The target is the tRNA threonylcarbamoyladenosine biosynthesis protein TsaE from Syntrophomonadaceae.

Target sequence: MDLIINSEEEMLALGKHMASLLEADDVVYLMGELGVGKTTLVRGIARARGYNGRVTSPTFTLMNIYEVDPPLYHFDFYRLETGDTFDLGLEDYLERKGISLIEWPNLTDQSLPAEALLVTISLLYDDYELARCVQITARGAKYEKKLEGLMQFVHSGHR

Starting minibinder sequence: MDYEKLSRSQRLNIIQTAYIEMAFAGEVEIANELRRLAFEGMDKLERIREIFEEYLEIMEARAQ

Backbone model:
């Protein structure tokens, strides 16, 4: 599924639609260069699930927890080398029945879930003031169903 | 595809897509390089061209 997102408000709205489909144990992988809108999408998800605090990039903290039900676990794995996820105890958090939002996963790491929603965000015109291209794909049957549900929100023009 | 005619953002989007494809295909070495290029946003034409040619060769071989 490919989307053109023309504003921060539209990125937050995409997050709201995703949040309505996400459940405990769900995993979302997020890719895109710095400042493209990954954390804005996470903010949209968190707000829609009732989180009223700050949503910031975990690039240096490696993980932020947003205390809603189920909790949101917001990771950034770019700075992690192969195998470092074991040292962070990632599998313990995955077992805690939260929703995992993982920026820049190492998808070759066998310890990461292979089934997920995968979100790639890019600048449409090389200008941070302009639109984004957002690509969303699914791996796994439950995520394929969630992606179908998301497409219905987008194609219906639902606001 | 003429990679040199694409914008920087178009190249990065292709690299990000290729990263996902190569990682799940088990092509670990190229996937790791694609991930690094995609995150850093480096747009070095020669290195990107080399990686893209390798990616196309892998995709062509898998289509047979």
């Amino acid at each position: 599924m490919d989307l053109i997102i023309n504003s921060e408000e539209e990125m937050l709205a995409l997050g709201k639609h995703m949040a309505s489909l996400l459940e405990a144990d769900d995993v979302v992988y997020l890719m895109g260069e710095l400042g493209v809108g990954k954390t804005t999408l996470v903010r949209g998800i968190a707000r829609a699930r009732g989180y009223n605090g700050r949503v910031t990039s975990p690039t240096f903290t490696l993980m932020n927890i947003y205390e809603v039900d189920p909790p949101l676990y917001h990771f950034d794995f770019y700075r992690l080398e192969t195998g470092d996820t074991f040292d962070l105890g990632l599998e313990d958090y995955l077992e805690r029945k939260g929703i995992s939002l993982i920026e820049w996963p190492n998808l070759t790491d066998q310890s990461l879930p292979a089934e997920a929603l995968l979100v790639t965000i890019s600048l449409l015109y090389d200008d941070y003031e302009l639109a984004r291209c957002v690509q969303i794909t699914a791996r796994g049957a439950k995520y394929e169903k969630k992606l179908e549900g998301l497409m219905q929100f987008v194609h219906s023009g639902h606001r | 595809m003429d990679y040199e005619k694409l914008s920087r953002s178009q190249r990065l989007n292709i690299i990000q897509t290729a990263y996902i494809e190569m990682a799940f295909a088990g092509e670990v070495e190229i996937a790791n390089e694609l991930r690094r290029l995609a995150f850093e946003g480096m747009d070095k034409l020669e290195r990107i061209r080399e990686i893209f040619e390798e990616y196309l060769e892998i995709m062509e071989a898998r289509a047979q």

All structures and binding outcomes here are computed predictions, not measurements.

## Variant 1: F24G

The F24G variant is predicted to bind less strongly than the starting design, which remains the template, the best design so far. Phe24, on the binder's first helix, rests against the target's Leu107, Leu118 and Arg139. Glycine has no side chain and keeps no lasting contact there, so lost nonpolar packing is the likely cost. Its flexibility may also weaken the helix.

Elsewhere, binder Arg8 loses its salt bridge to target Asp126, binder Ser9 stops packing against that aspartate, and binder Tyr19 picks up target Met31.

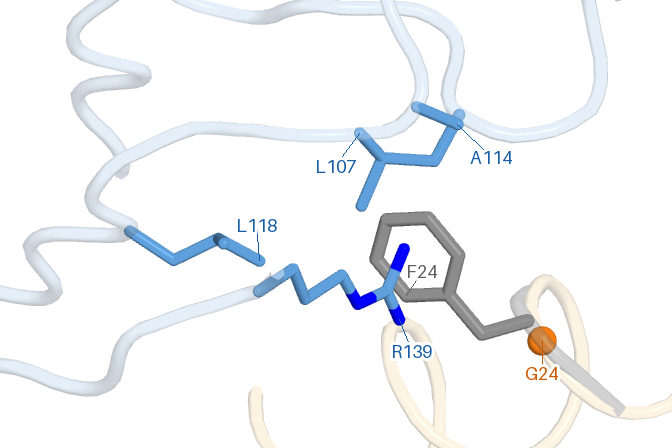
F24G, with the old side chain in gray, the new residue in orange, and target Leu107, Leu118 and Arg139 in blue. Here and below, any dashes link polar atoms that lie close in one sampled model; a bond that most other predictions lack is treated as absent in the text.

## Variant 2: R35L

Under R35L, interaction with the target is expected to be disfavoured, and the change is dropped. Arg35, on the binder's second helix, hydrogen-bonds to the backbone of target Phe77, Trp104 and Pro105 and lies against Asn106. Leucine touches target Trp104 and Asn106, but its side chain cannot donate hydrogen bonds. Nonpolar contact seems a poor substitute for bonding to these loops.

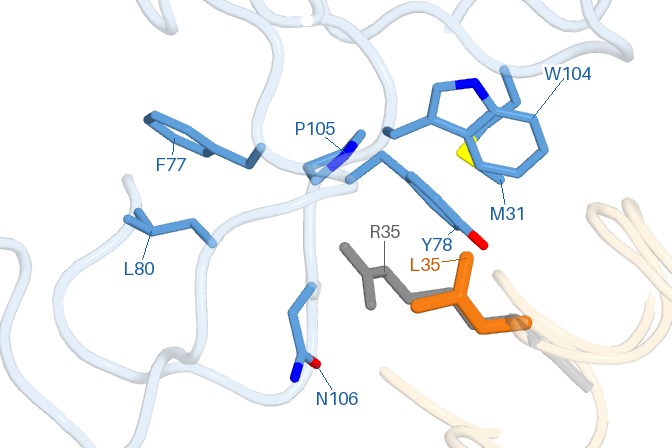
R35L beside target Phe77, Trp104, Pro105 and Asn106.

## Variant 3: F24R

With F24R, the modelled binder holds the target less firmly, so the template keeps Phe24. The ring's contacts with target Leu107 and Leu118 disappear, and the new arginine sits close to target Arg139. Repulsion between the two positive charges probably adds to the cost of uncovering the leucines.

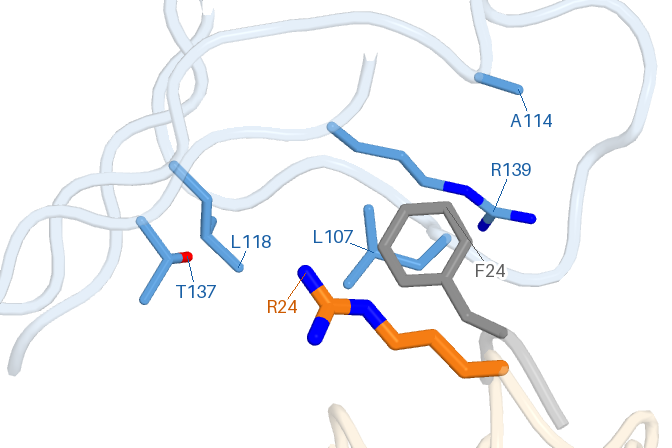
F24R with target Leu107, Leu118, Thr137 and Arg139.

## Variant 4: F24N

As long as F24N is included, the binder is predicted to underperform the template, which stays as it is. Asparagine hydrogen-bonds to target Arg139, and further bonds appear from binder Ser9 to the backbone of target Tyr125 and from binder Asn32 to target Asn106. These apparently do not repay the lost packing. Glycine, arginine and asparagine all give up target Leu107 and Leu118, which points to hydrophobic contact as this position's main job.

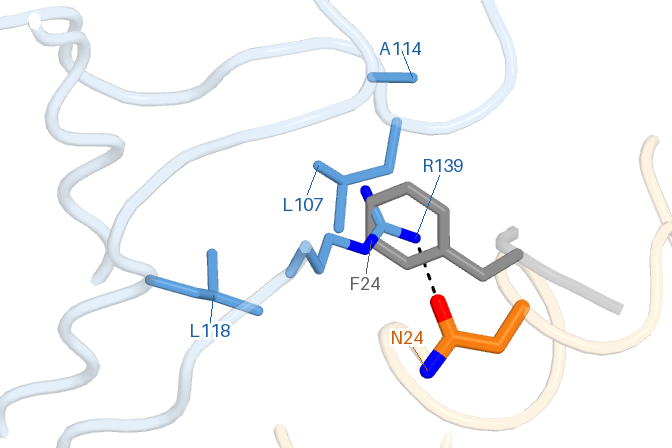
F24N facing target Leu107, Ala114, Leu118 and Arg139.

## Variant 5: F24L and R35S

For F24L with R35S, the computed outcome against the template is strongly negative for binding, and neither change is kept. The binder cannot be placed reliably on the target, so there are no new contacts to read. Leucine is hydrophobic but smaller than phenylalanine, and serine is probably too short to span the target loops that binder Arg35 reaches. The loss cannot be assigned to either change alone.

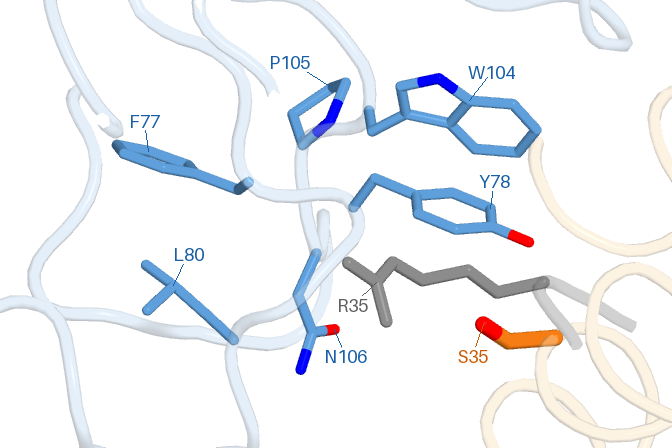
R35S among target Phe77, Trp104, Pro105 and Asn106.

## Variant 6: N13R and I20Y

The variant with N13R and I20Y is predicted to bind more strongly, and it becomes the template. Both positions lie on the binder's first helix, facing the target's strands. Where Asn13 only leans on target Ser122, Arg13 also hydrogen-bonds to it, bonds to the backbone of target Leu123 and reaches Cys133. Binder Tyr20 keeps isoleucine's contacts with target Met31 and Leu118, adds Leu107 and Val119, and hydrogen-bonds to the Val119 backbone. Binder Gln16 and Tyr19 also settle against target Met31.

Both longer side chains add packing and a backbone bond, a plausible source of the gain, though their shares cannot be separated. The salt bridge from binder Arg8 to target Asp126 is lost here, as in the first four variants, so its loss alone does not decide an outcome.

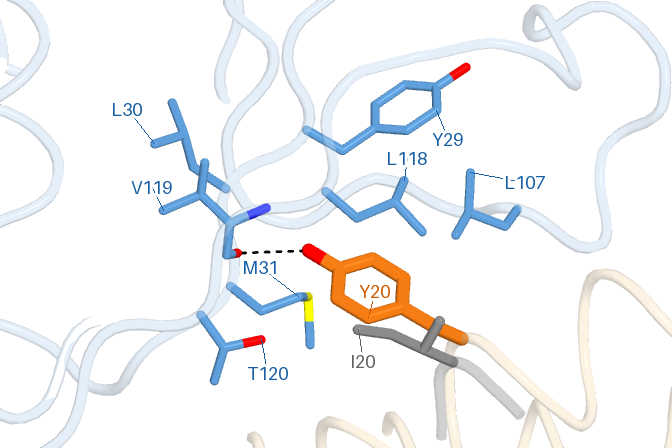
I20Y with target Met31, Leu107, Leu118 and Val119.

## Variant 7: R35M

Under R35M, the predicted interaction is strongly disfavoured relative to the new template, and Arg35 stays. No dependable bound arrangement emerges. Methionine is long and flexible, but it lacks the charged, hydrogen-donating tip that arginine offers the backbone of target Phe77, Trp104 and Pro105. Length alone appears insufficient.

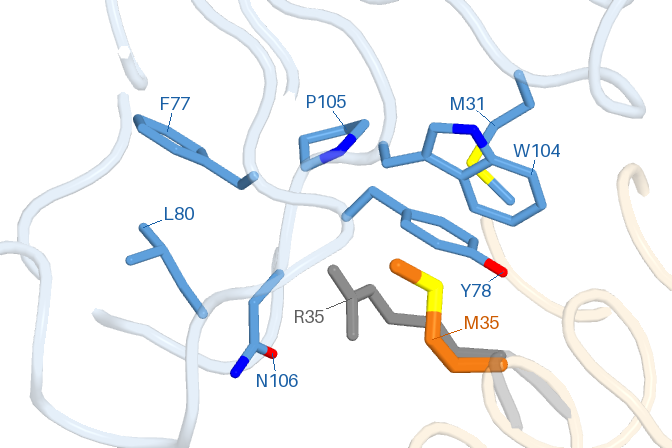
R35M near target Phe77, Tyr78, Trp104 and Pro105.

## Variant 8: R13I

With R13I, the binder is expected to hold the target far less firmly, and the change is discarded. Isoleucine still touches target Ser122, but the hydrogen bonds to Ser122 and the Leu123 backbone vanish, as does the contact with Cys133. Binder Tyr20 also loses its packing against target Val119, while binder Arg8 gains a backbone hydrogen bond with target Asp126. This single change suggests that arginine's reach and polar tip matter even with Tyr20 in the binder.

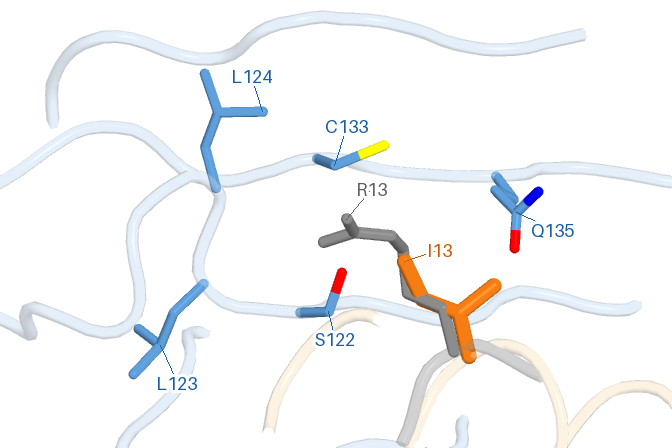
R13I beside target Ser122, Leu123 and Cys133.

## Variant 9: L12N

As long as L12N is included, the binder is predicted to track the template closely, and the change is not carried forward. Leu12, on the binder's first helix, lies against Glu33 in a target loop, and asparagine does the same. A polar and a nonpolar side chain of similar size fare alike, so this contact seems to depend little on hydrophobicity.

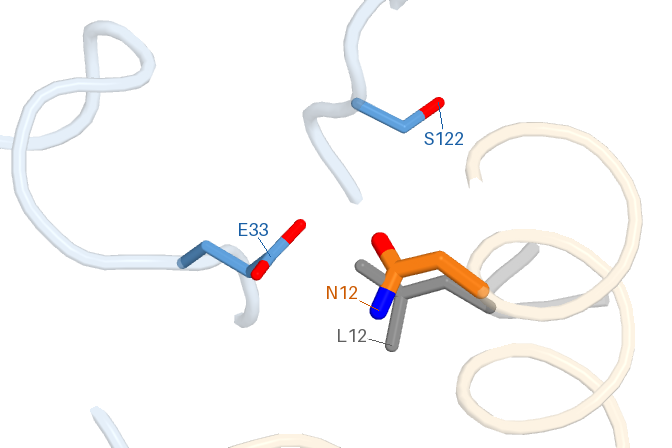
L12N with target Glu33 and Ser122.

## Variant 10: R35Q

Computed against the template, R35Q is strongly negative for binding and is set aside. The modelled complex is too uncertain to supply contacts. Glutamine can donate hydrogen bonds, but it is neutral, shorter than arginine and has fewer donors. It probably cannot join the target backbone at Phe77 to that at Trp104 and Pro105.

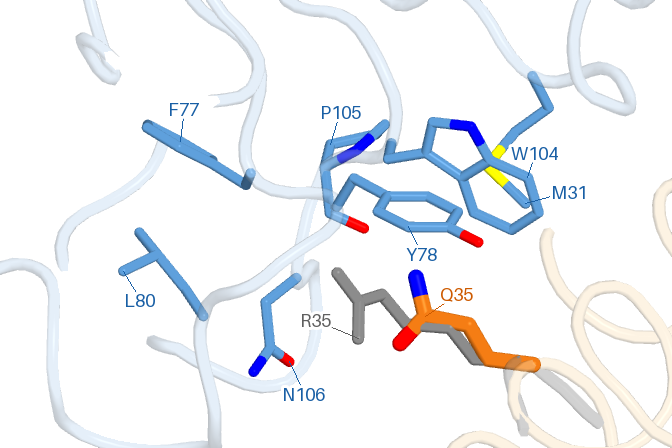
R35Q laid onto the template's pose, with target Phe77, Trp104, Pro105 and Asn106.

## Variant 11: A31H

The A31H variant is predicted to bind far less strongly, leaving the template unchanged. Ala31, on the binder's second helix, only grazes target Thr108. With histidine, the binder finds no well-defined position on the target. One reasonable inference is that the ring does not fit: a light contact need not mean there is spare room.

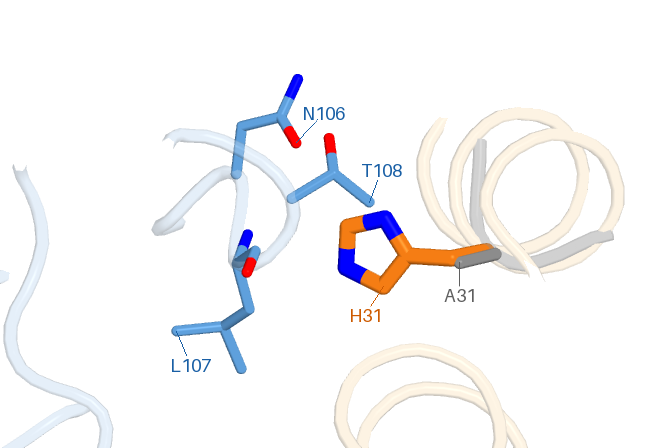
A31H next to target Asn106, Leu107 and Thr108.

## Variant 12: A23Q

Under A23Q, interaction with the target is expected to be heavily disfavoured, so alanine is retained. Ala23, on the binder's first helix, sets its methyl group against target Leu107. The variant gives no trustworthy complex to inspect, but glutamine may crowd this loop while pushing a polar amide against a hydrophobic side chain.

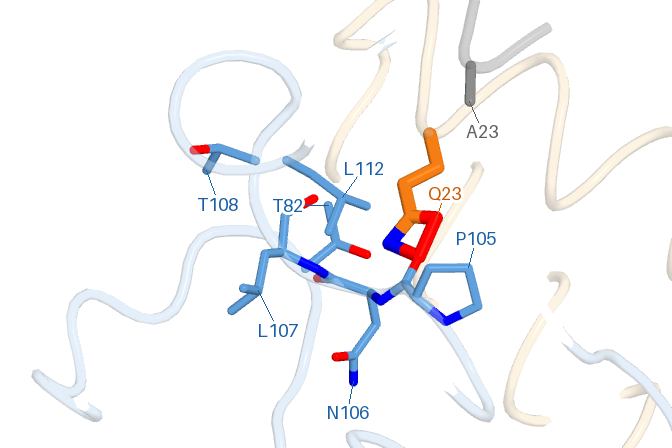
A23Q with target Pro105, Asn106, Leu107 and Thr108.

## Variant 13: Q16I and R35Q

With Q16I and R35Q, the modelled binder holds the target less firmly, and both changes are dropped. On the binder's first helix, Ile16 touches target Met31 and Thr120, just as glutamine does. Of arginine's backbone bonds, binder Gln35 keeps only the one to target Pro105, which fits the idea that it cannot span the loops. Binder Tyr20 loses its packing against target Val119, and binder Arg8 gains a backbone bond with target Asp126.

The setback is smaller than for R35Q alone. Q16I may soften it, but the contacts do not show how.

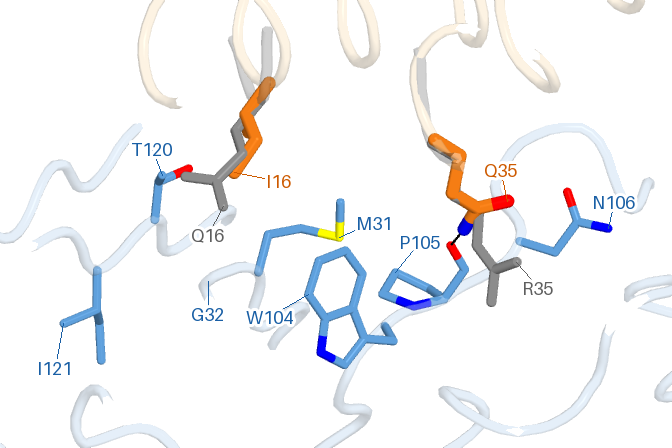
R35Q and Q16I with target Met31, Trp104, Pro105 and Thr120.

## Variant 14: Y19W

As long as Y19W is included, the binder is predicted to fall far short of the template, which keeps Tyr19. This first-helix tyrosine lies against target Met31 and Leu107 and hydrogen-bonds to the backbone of Pro105 and Leu107. With tryptophan, the binding arrangement is unresolved. Its larger ring system has no hydroxyl, so it probably cannot reproduce tyrosine's fit and bonding together.

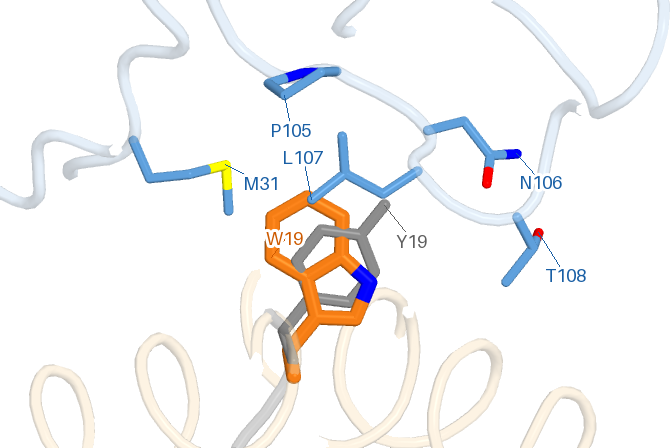
Y19W beside target Met31, Pro105 and Leu107.

## Variant 15: R8L and Q16M

For R8L with Q16M, the computed outcome is negative for binding, and the template stands. Leucine at position 8, early in the binder's first helix, gives up the salt bridge to target Glu33, although its backbone bonds to target Asp126. Binder Leu12 also loses touch with that glutamate. Binder Met16 keeps target Met31 and Thr120 and adds Gly32, while binder Arg13 gains target Gln135. Losing the hold on Glu33 in the target loop may outweigh the extra packing, but neither change is tested alone.

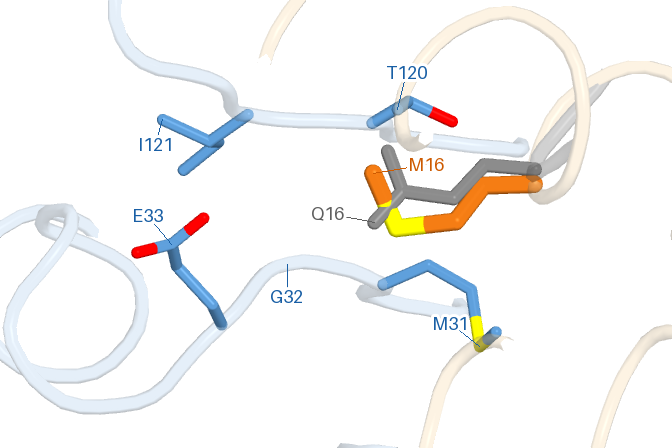
Q16M with target Met31, Gly32, Glu33 and Thr120.

## Variant 16: F39K

The F39K variant is predicted to bind more strongly and becomes the template. Phe39, on the binder's second helix, rests against target Tyr78 and Trp104. Lysine keeps both contacts, and adds a hydrogen bond to the Tyr78 backbone and a salt bridge to target Glu81. Its hydrocarbon stem seems to stand in for the ring while its charged tip finds new partners. Compare F24R, where a positive replacement for phenylalanine loses the packing and meets a like charge.

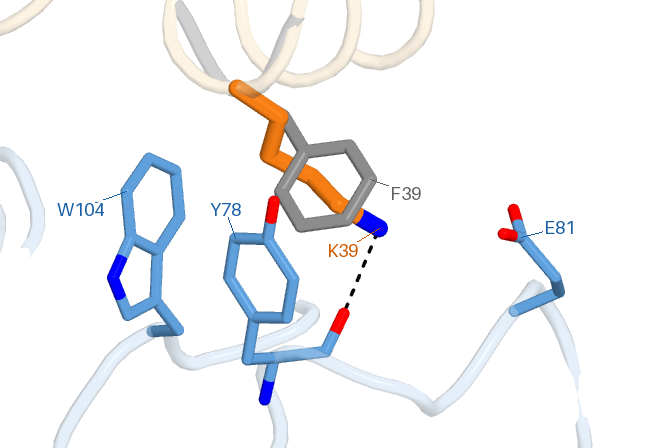
F39K with target Tyr78, Glu81 and Trp104.

## Variant 17: Y20L

Under Y20L, the predicted interaction is disfavoured, and Tyr20 stays. In the current template, this tyrosine touches target Tyr29, Met31, Leu107, Leu118, Val119 and Thr120, and hydrogen-bonds to the backbone of Tyr29 and Val119. Leucine retains only target Leu118. Its neighbours lose contacts too: binder Gln16 with target Met31 and the Gly32 backbone, and binder Phe24 with target Tyr29. A new bond from binder Ser9 to the backbone of target Asp126 evidently does not compensate. The site appears to reward tyrosine's reach and hydroxyl over hydrophobicity alone.

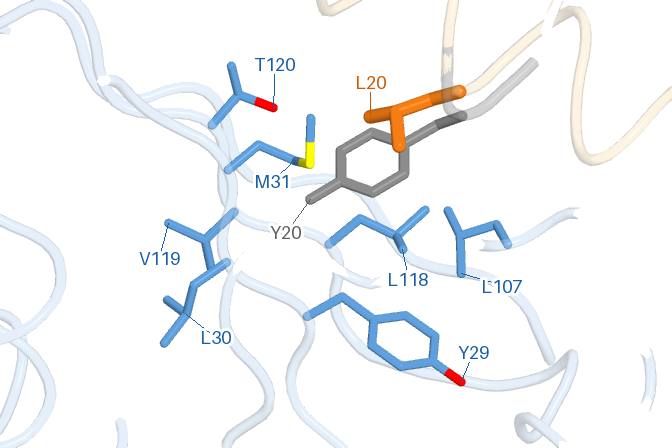
Y20L among target Tyr29, Met31, Leu118 and Val119.

## The resulting design

The best design is variant 16, which carries N13R, I20Y and F39K. It is predicted to bind far better than the starting design, and its interface is modelled with confidence.

Final sequence: MDYEKLSRSQRLRIIQTAYYEMAFAGEVEIANELRRLAKEGMDKLERIREIFEEYLEIMEARAQ

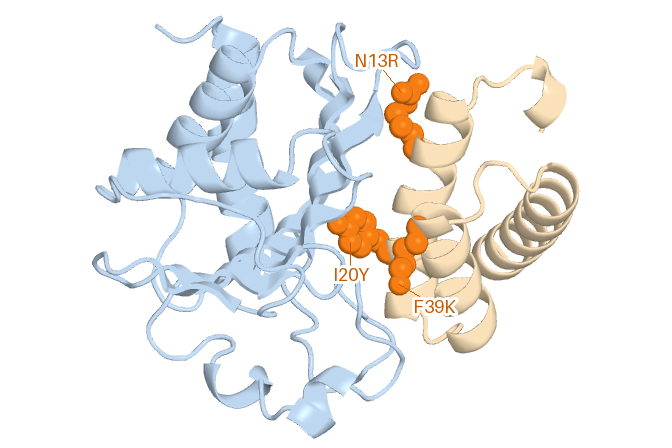
The whole final complex, with the target in pale blue, the binder in pale orange, and the N13R, I20Y and F39K side chains as orange spheres.

## What the target wants

Along the binder's first helix, the predictions favour an aromatic cluster of Tyr19, Tyr20 and Phe24 over the target's hydrophobic Met31, Leu107 and Leu118, with both tyrosines also bonding to backbone. Earlier on that helix, they favour the long, hydrogen-donating Arg13, which reaches the target strand around Leu123. Binder Arg8, paired with target Glu33, and binder Gln16 are reasonable to keep, though neither is changed alone. Position 12 accepts leucine or asparagine.

On the second helix, the predictions favour long, positive side chains: Arg35 to bridge the backbone of the target's loops, and Lys39 to lie along target Tyr78 and Trp104 and pair with Glu81. They argue against replacing binder Arg35 with a neutral residue, putting glycine or a polar side chain at 24, using a branched aliphatic one at 13 or 20, enlarging Tyr19 to tryptophan, or adding polar bulk at Ala23 and Ala31. Overall, the favoured changes preserve existing packing while reaching a further backbone group or opposite charge on the target.